User: What chemical problem does this site on a Bacillaceae GNAT family N-acetyltransferase pose for a nanobody?

The target sequence: MELTIRYQVINRFPTSDEYVRLCSSVGWNNMNFSVAEKAIRQSIYATVVSYGDEIIGMARIVGDGAMYFYIQDFVVHPLHQGKGVGKMLMNQLLSYLKEHAPTQAFIGLFATEAGSHLYKQFGFKPPGDMNGMFRLTPIES

The starting nanobody: QVQLVESGGGLVQAGGSLRLSCAASGSIVSKTYTGWYRQAPGKQRELVAAIWKSGRPEYADSVKGRFTLSRDNAKNTVYLQMNSLKPEDTAVYYCNVVNKRSYWGQGTQVTVSS

Computed backbone of the complex, before any changes:
């Protein structure tokens, strides 16, 4: 096995191509990619992980920059999972929040079953008596 | 608009080989990311191999050494050579081509008998 290629965390937003590729790789094919460029640009923070010339992981934070910070689009390409990339991304996101988030700010996310163990390791808790809820547009009368 | 056509599936005995093709049409540029996925009945779709924009191939551990990706840019086609096939390789195989949009083929059945 050659060990000359290593993972690097990079403080930048993913490009639209990188975003669509990573989302597709994990089966997120029903997202509205036509607005991806705007969505990425509206992020409070984002980070990517490279492996050689390829971007194989990403995560971003959305919210109001004060009271609410949501971790979104936390993705590691399937062929690079289980290699510590998720921890690299989480460390980078939490380092940003430690420096920039006001005290008692809410940090939230929706966890997949597969990702739940990682988030618990970093202190995220399922809601106690509350549940996460979602719906999608369009809103029908 | 890109149309993807998978071909090359079929029935083969364990230990045999098949070569899958994913032919792209439309305005797609020859250097794109392509992933090969498979889905067995009652299971989640899984990525088994990918060829990056650079041309570098990567494989899931379960197929490494047995499956080989290649790309023919002149024909807008990606090939998945599957050797030493096992019954657990039985699945519908899908190709996924991604540029600024994500395109999927309709799948090709691979059945490996014991």
């Amino acid at each position: 096995m050659e060990l000359t290629i290593r993972y690097q965390v990079i403080n930048r937003f993913p490009t639209s191509d990188e975003y669509v590729r990573l989302c597709s790789s994990v089966g997120w094919n029903n997202m509205n990619f036509s607005v991806a460029e705007k969505a990425i640009r509206q992020s409070i923070y984002a980070t990517v992980v490279s492996y050689g010339d390829e971007i194989i992981g990403m995560a971003r934070i959305v919210g109001d920059g004060a009271m609410y910070f949501y971790i979104q689009d936390f993705v590691v390409h399937p062929l690079h999972q289980g290699k510590g990339v998720g921890k690299m991304l989480m460390n980078q996101l939490l380092s940003y929040l430690k420096e920039h988030a006001p005290t008692q700010a809410f940090i939230g996310l929706f966890a997949t079953e597969a990702g739940s163990h990682l988030y618990k390791q970093f202190g995220f808790k399922p809601p106690g008596d509350m549940n996460g809820m979602f719906r999608l547009t369009p809103i029908e009368s | 608009q890109v149309q993807l056509v998978e071909s090359g599936g079929g029935l083969v005995q364990a230990g045999g080989s098949l070569r899958l093709s994913c032919a792209a049409s439309g305005s797609i540029v020859s250097k794109t990311y392509t992933g090969w996925y498979r889905q067995a009945p009652g299971k989640q779709r899984e990525l088994v191999a990918a060829i990056w924009k650079s041309g570098r191939p990567e494989y899931a551990d379960s197929v490494k050494g047995r499956f080989t990706l290649s790309r023919d840019n002149a024909k807008n086609t990606v090939y998945l050579q599957m050797n030493s096939l096992k019954p657990e390789d039985t699945a519908v195989y899908y190709c996924n081509v991604v540029n600024k949009r994500s395109y999927w083929g309709q799948g090709t059945q691979v059945t490996v008998s014991s």

Reply: The site mixes charged and polar groups with nonpolar patches, so a binder must cover carbon surfaces while satisfying hydrogen bonds. The target presents D17, V20, R21, S24 and S25 on a helical surface, Y51, E54 and I56 on strands, and N29, F33 and H77 through H80 in loops. Numbering is sequential along each chain and follows no antibody scheme. All structures and binding changes here come from computed models of the interface, with nothing measured.

User: What does Y33F do in the binder's CDR1?

Reply: It is predicted to weaken binding greatly. Binder Y33 lies against target R21 and H77 and hydrogen bonds to H77, whereas the mutant cannot be placed reliably on the target. Phenylalanine keeps the ring and lacks only the hydroxyl, which suggests that this hydrogen bond matters.

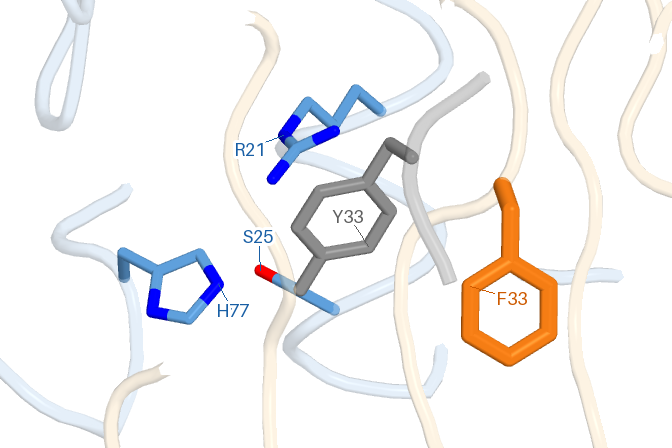
Y33F is shown with the old side chain in gray, the new one in orange, and target R21, S25 and H77 in blue. In every panel, a dashed line is a polar contact in that particular model; a bond that most other predictions lack is treated as absent in the text.

User: How about W52Y with E58M, both in CDR2?

Reply: The calculation strongly disfavors the pair. Binder W52 spans target R21, E54, I56 and H77, while binder E58 rests against target H80 and hydrogen bonds to it. Tyrosine offers a smaller ring and methionine lacks the carboxylate. No dependable binding arrangement emerges, and either substitution could be responsible.

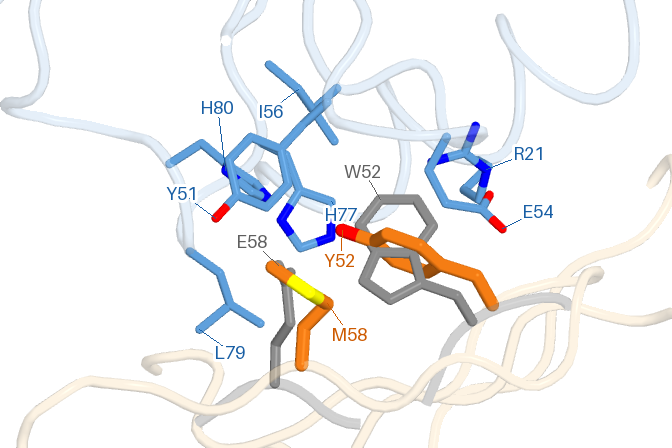
W52Y and E58M appear with target R21, E54, I56, H77 and H80.

User: And S102Q in CDR3?

Reply: Predicted binding is much weaker than for the starting design. Binder S102 hydrogen bonds to target S24. Glutamine is also polar, but its extra length may not fit so close to the helix. The mutant's placement is too uncertain to confirm that.

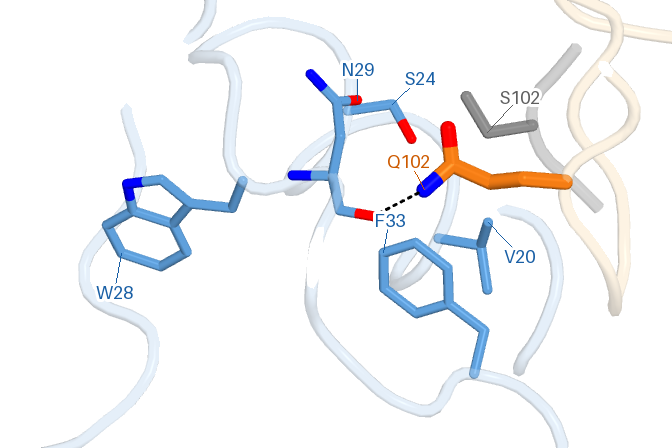
S102Q is drawn with target V20, S24, W28, N29 and F33.

User: What happens with K53P in CDR2?

Reply: It is predicted to be beneficial, and this mutant becomes the running best. The lysine only grazes target E54, whereas proline settles against target R21. Binder R56 also gains a hydrogen bond to the backbone of target Y51. Proline may help by stiffening the loop and offering a compact nonpolar surface to the arginine's side chain.

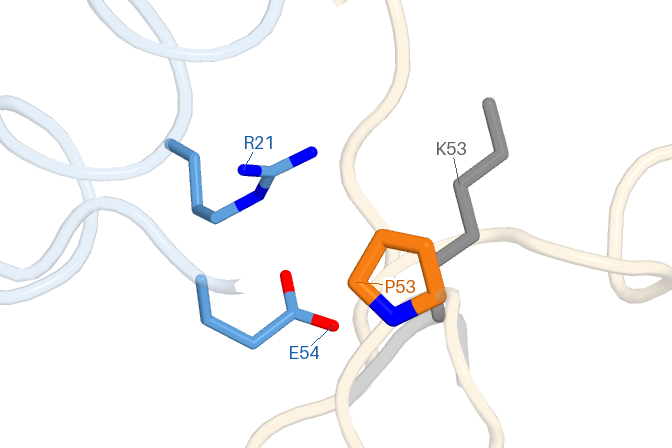
K53P is shown beside target R21 and E54.

User: With P53 carried forward, what do Y33E in CDR1 and S102T in CDR3 do?

Reply: Together they are predicted to be highly deleterious. Glutamate removes the ring that meets target R21 and H77, and threonine adds a methyl group beside the hydroxyl that bonds to target S24. Lost packing and crowding are both plausible, but the modelled complex is unreliable and the effects cannot be separated.

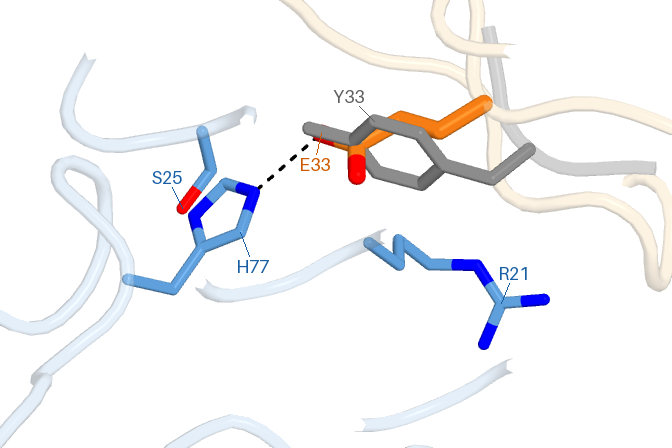
Y33E appears with target R21, S25 and H77.

User: What about W52R and Y59D in CDR2?

Reply: Predicted binding falls far below that of the running best. Arginine replaces the broad ring of binder W52 and would bring positive charge near target R21. Aspartate replaces a tyrosine that lightly brushes target L79. Losing tryptophan seems the likelier cause, although the paired change and uncertain placement leave that open.

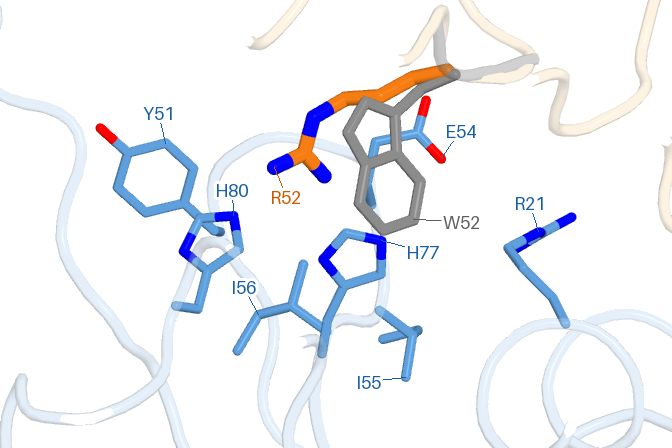
W52R is laid onto the earlier design's pose, near target R21, E54, I56 and H77.

User: How does Y33Q fare on its own?

Reply: It is heavily disfavored by the calculation. The tyrosine's contacts with target R21 and H77 give way to a complex with no trustworthy geometry. Glutamine can hydrogen bond but has no ring, the reverse of phenylalanine, so this position appears to need both features.

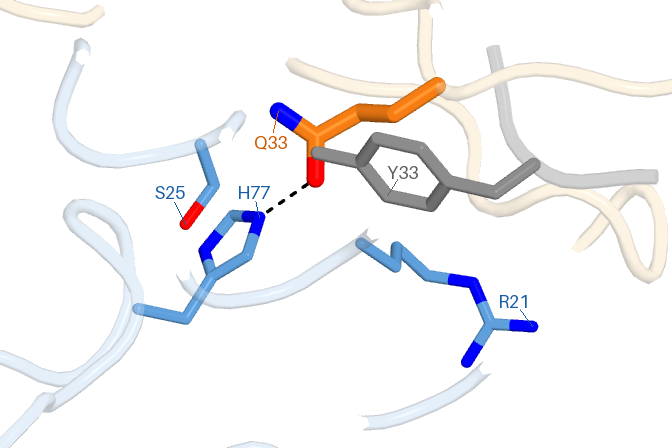
Y33Q is drawn beside target R21, S25 and H77.

User: What follows from P53L in CDR2 with N99S in CDR3?

Reply: The pair is predicted to weaken binding. Leucine only skims target R21, where proline sits snugly. Serine keeps the asparagine's faint contact with target D17 but loses the one with V20. Hydrogen bonds involving backbone atoms disappear between binder S54, R56 and K100 and target E54, Y51 and D17, respectively, though binder N96 gains a bond to target S24. The loops may be shifting, through either substitution.

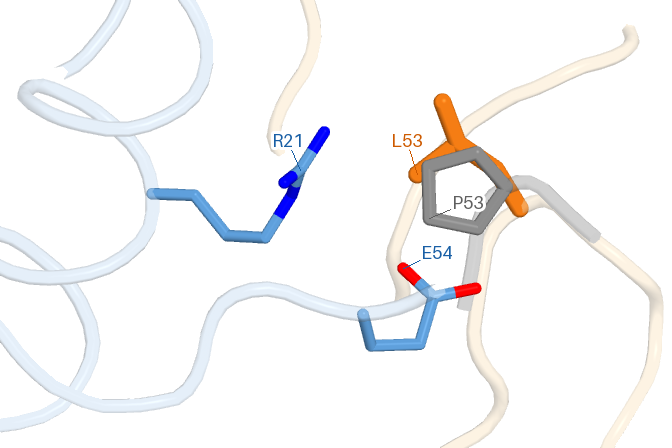
P53L appears with target R21 and E54.

User: And K100S in CDR3?

Reply: The calculation favors it, so S100 joins P53 in the running best. Both lysine and serine hydrogen bond to target D17 through their backbone, and binder R56 loses its bond to the backbone of target Y51. These contacts do not explain the gain, but they suggest that the lysine's charge is unnecessary.

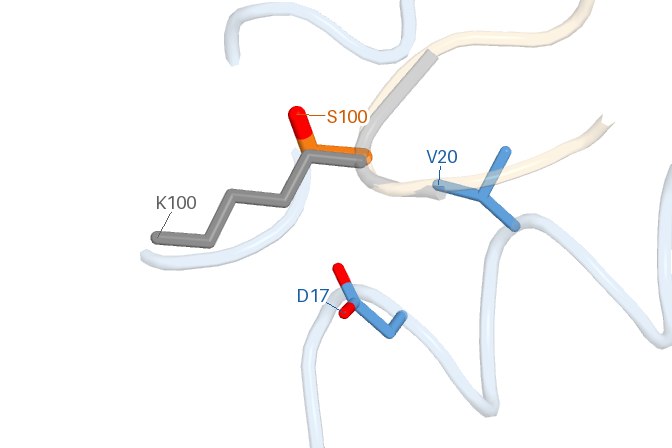
K100S is shown with target D17 and V20.

User: What does W52F do alone?

Reply: Predicted binding is weaker. Phenylalanine still lies against target E54, I56 and H77, but loses the packing against R21. Tryptophan's larger ring system probably bridges the helix, strand and loop better, which also fits the results for the pairs containing tyrosine or arginine here.

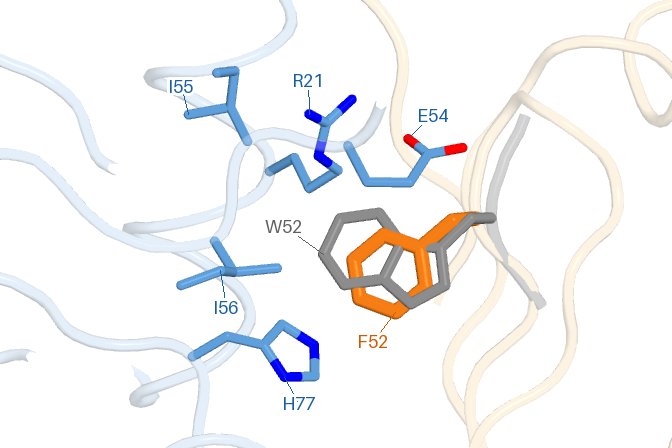
W52F is drawn among target R21, E54, I55, I56 and H77.

User: How about E58L in CDR2?

Reply: It is predicted to be strongly deleterious. Leucine sits against target L79 and H80, but cannot make the glutamate's hydrogen bond to H80. Added nonpolar contact apparently fails to replace a polar partner for the histidine, and the earlier methionine may share that shortcoming.

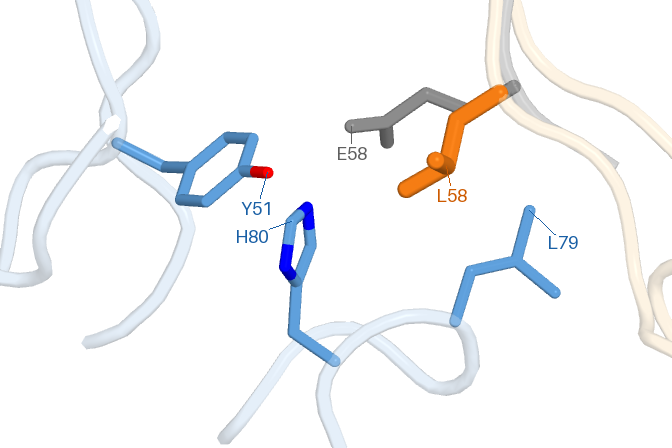
E58L appears with target Y51, L79 and H80.

User: What if CDR2 takes both S54H and Y59H?

Reply: This mutant is disfavored by the calculation. Binder H54 hydrogen bonds to target E54, as serine does, and adds a bond through its backbone. Binder H59 keeps the tyrosine's marginal contact with target L79. The contacts give no clear reason for the decline, so an extra hydrogen bond is no guarantee of stronger predicted binding.

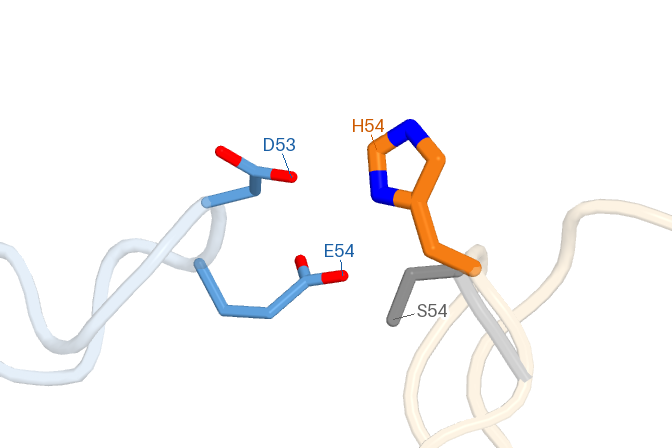
S54H is shown beside target D53 and E54.

User: What about A50V in CDR2 with R101N in CDR3?

Reply: They are predicted to strengthen binding, and both enter the running best. Valine, like alanine, makes only light contact with target H77 and L79. Asparagine brushes target V20, as arginine does, and also reaches the edge of F33. Valine might fill a little space, or removing a long charged side chain might help, but neither substitution can be credited alone.

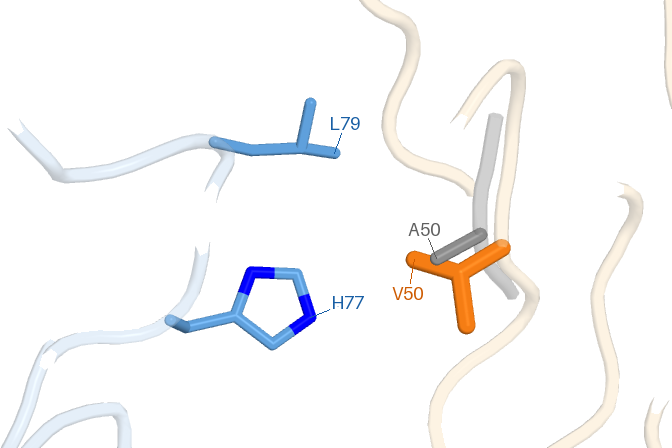
A50V is drawn with target H77 and L79.

User: How does Y59F fare in CDR2?

Reply: It is predicted to be neutral and is not carried forward. Either ring just grazes target L79, so the hydroxyl seems dispensable here, unlike that of binder Y33. Binder N96 gains a hydrogen bond to target S24 without evident benefit.

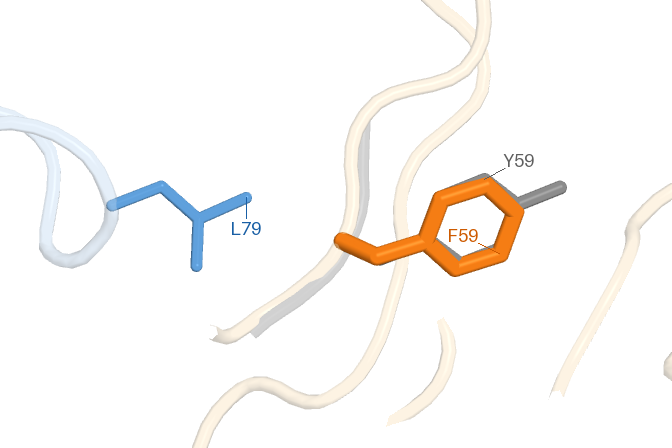
Y59F appears beside target L79.

User: And R56N in CDR2 with N99K in CDR3?

Reply: Predicted binding is about the same, so the running best stands. Binder R56 lies against target Y51 and forms a salt bridge with E54, whereas asparagine retains only a slight contact with E54. At binder position 99, lysine stays faintly in touch with target D17 but loses V20. The backbone bond from binder S100 to target D17, absent in the running best, reappears. Either the salt bridge contributes little or the changes offset each other.

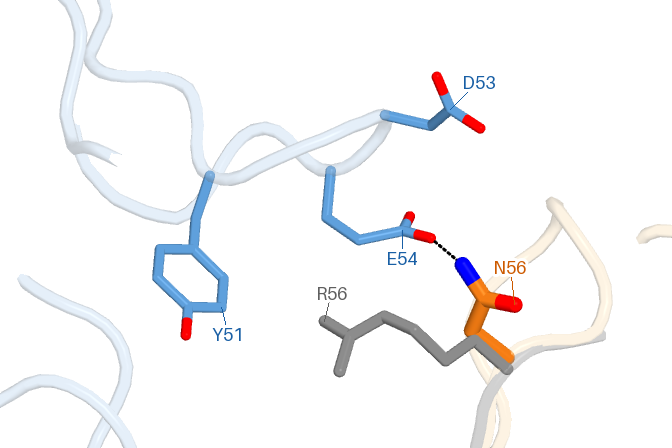
R56N is shown with target Y51, D53 and E54.

User: What does N101T do in CDR3?

Reply: The calculation shows no real preference, and N101 stays. Both side chains are small and polar, and both only skim target V20 and F33, consistent with a tolerant position at the rim.

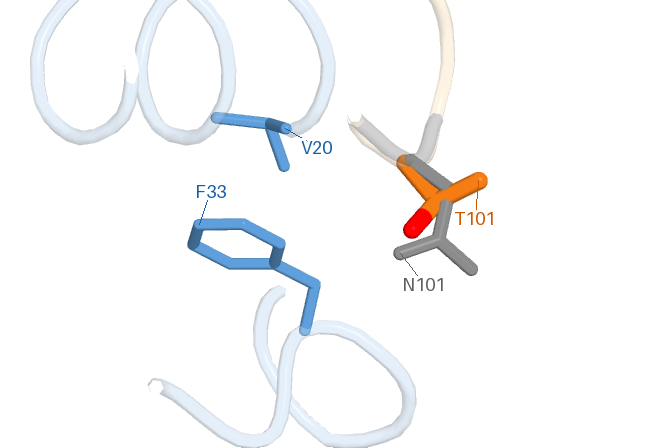
N101T is drawn with target V20 and F33.

User: Which design is best overall?

Reply: It is the one carrying A50V, K53P, K100S and R101N. Its predicted binding is much stronger than that of the starting nanobody, and its interface is modelled with confidence.

Its sequence: QVQLVESGGGLVQAGGSLRLSCAASGSIVSKTYTGWYRQAPGKQRELVAVIWPSGRPEYADSVKGRFTLSRDNAKNTVYLQMNSLKPEDTAVYYCNVVNSNSYWGQGTQVTVSS

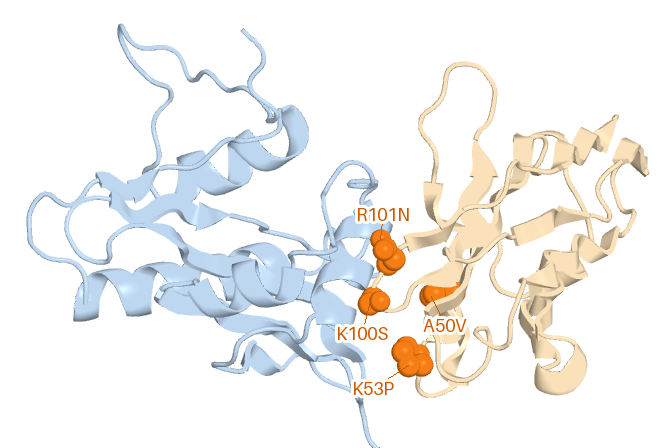
The whole final complex shows the target in pale blue, the binder in pale orange, and side chains that differ from the start as orange spheres.

User: What does this target want from a binder?

Reply: The predictions favor an aromatic core flanked by well-placed polar groups. At binder position 33 they favor tyrosine, with its ring against target R21 and H77 and its hydrogen bond to H77. At 52 they favor tryptophan, broad enough to reach target R21 as well as E54, I56 and H77. Glutamate at 58 suits target H80, and a small serine at 102 suits target S24. Binder L47 against target P78 and L79, V98 against V20 and R21, and W104 bonded to N29 also form the modelled interface, though no substitution tests them.

Around that core, the calculation favors binder P53, S100, and V50 together with N101, while retaining S54 as a partner for target E54. These gains all arise where the original side chains have little contact with the target. The predictions argue against removing the ring or hydroxyl at binder position 33, shrinking the ring at 52, making 58 nonpolar or lengthening 102.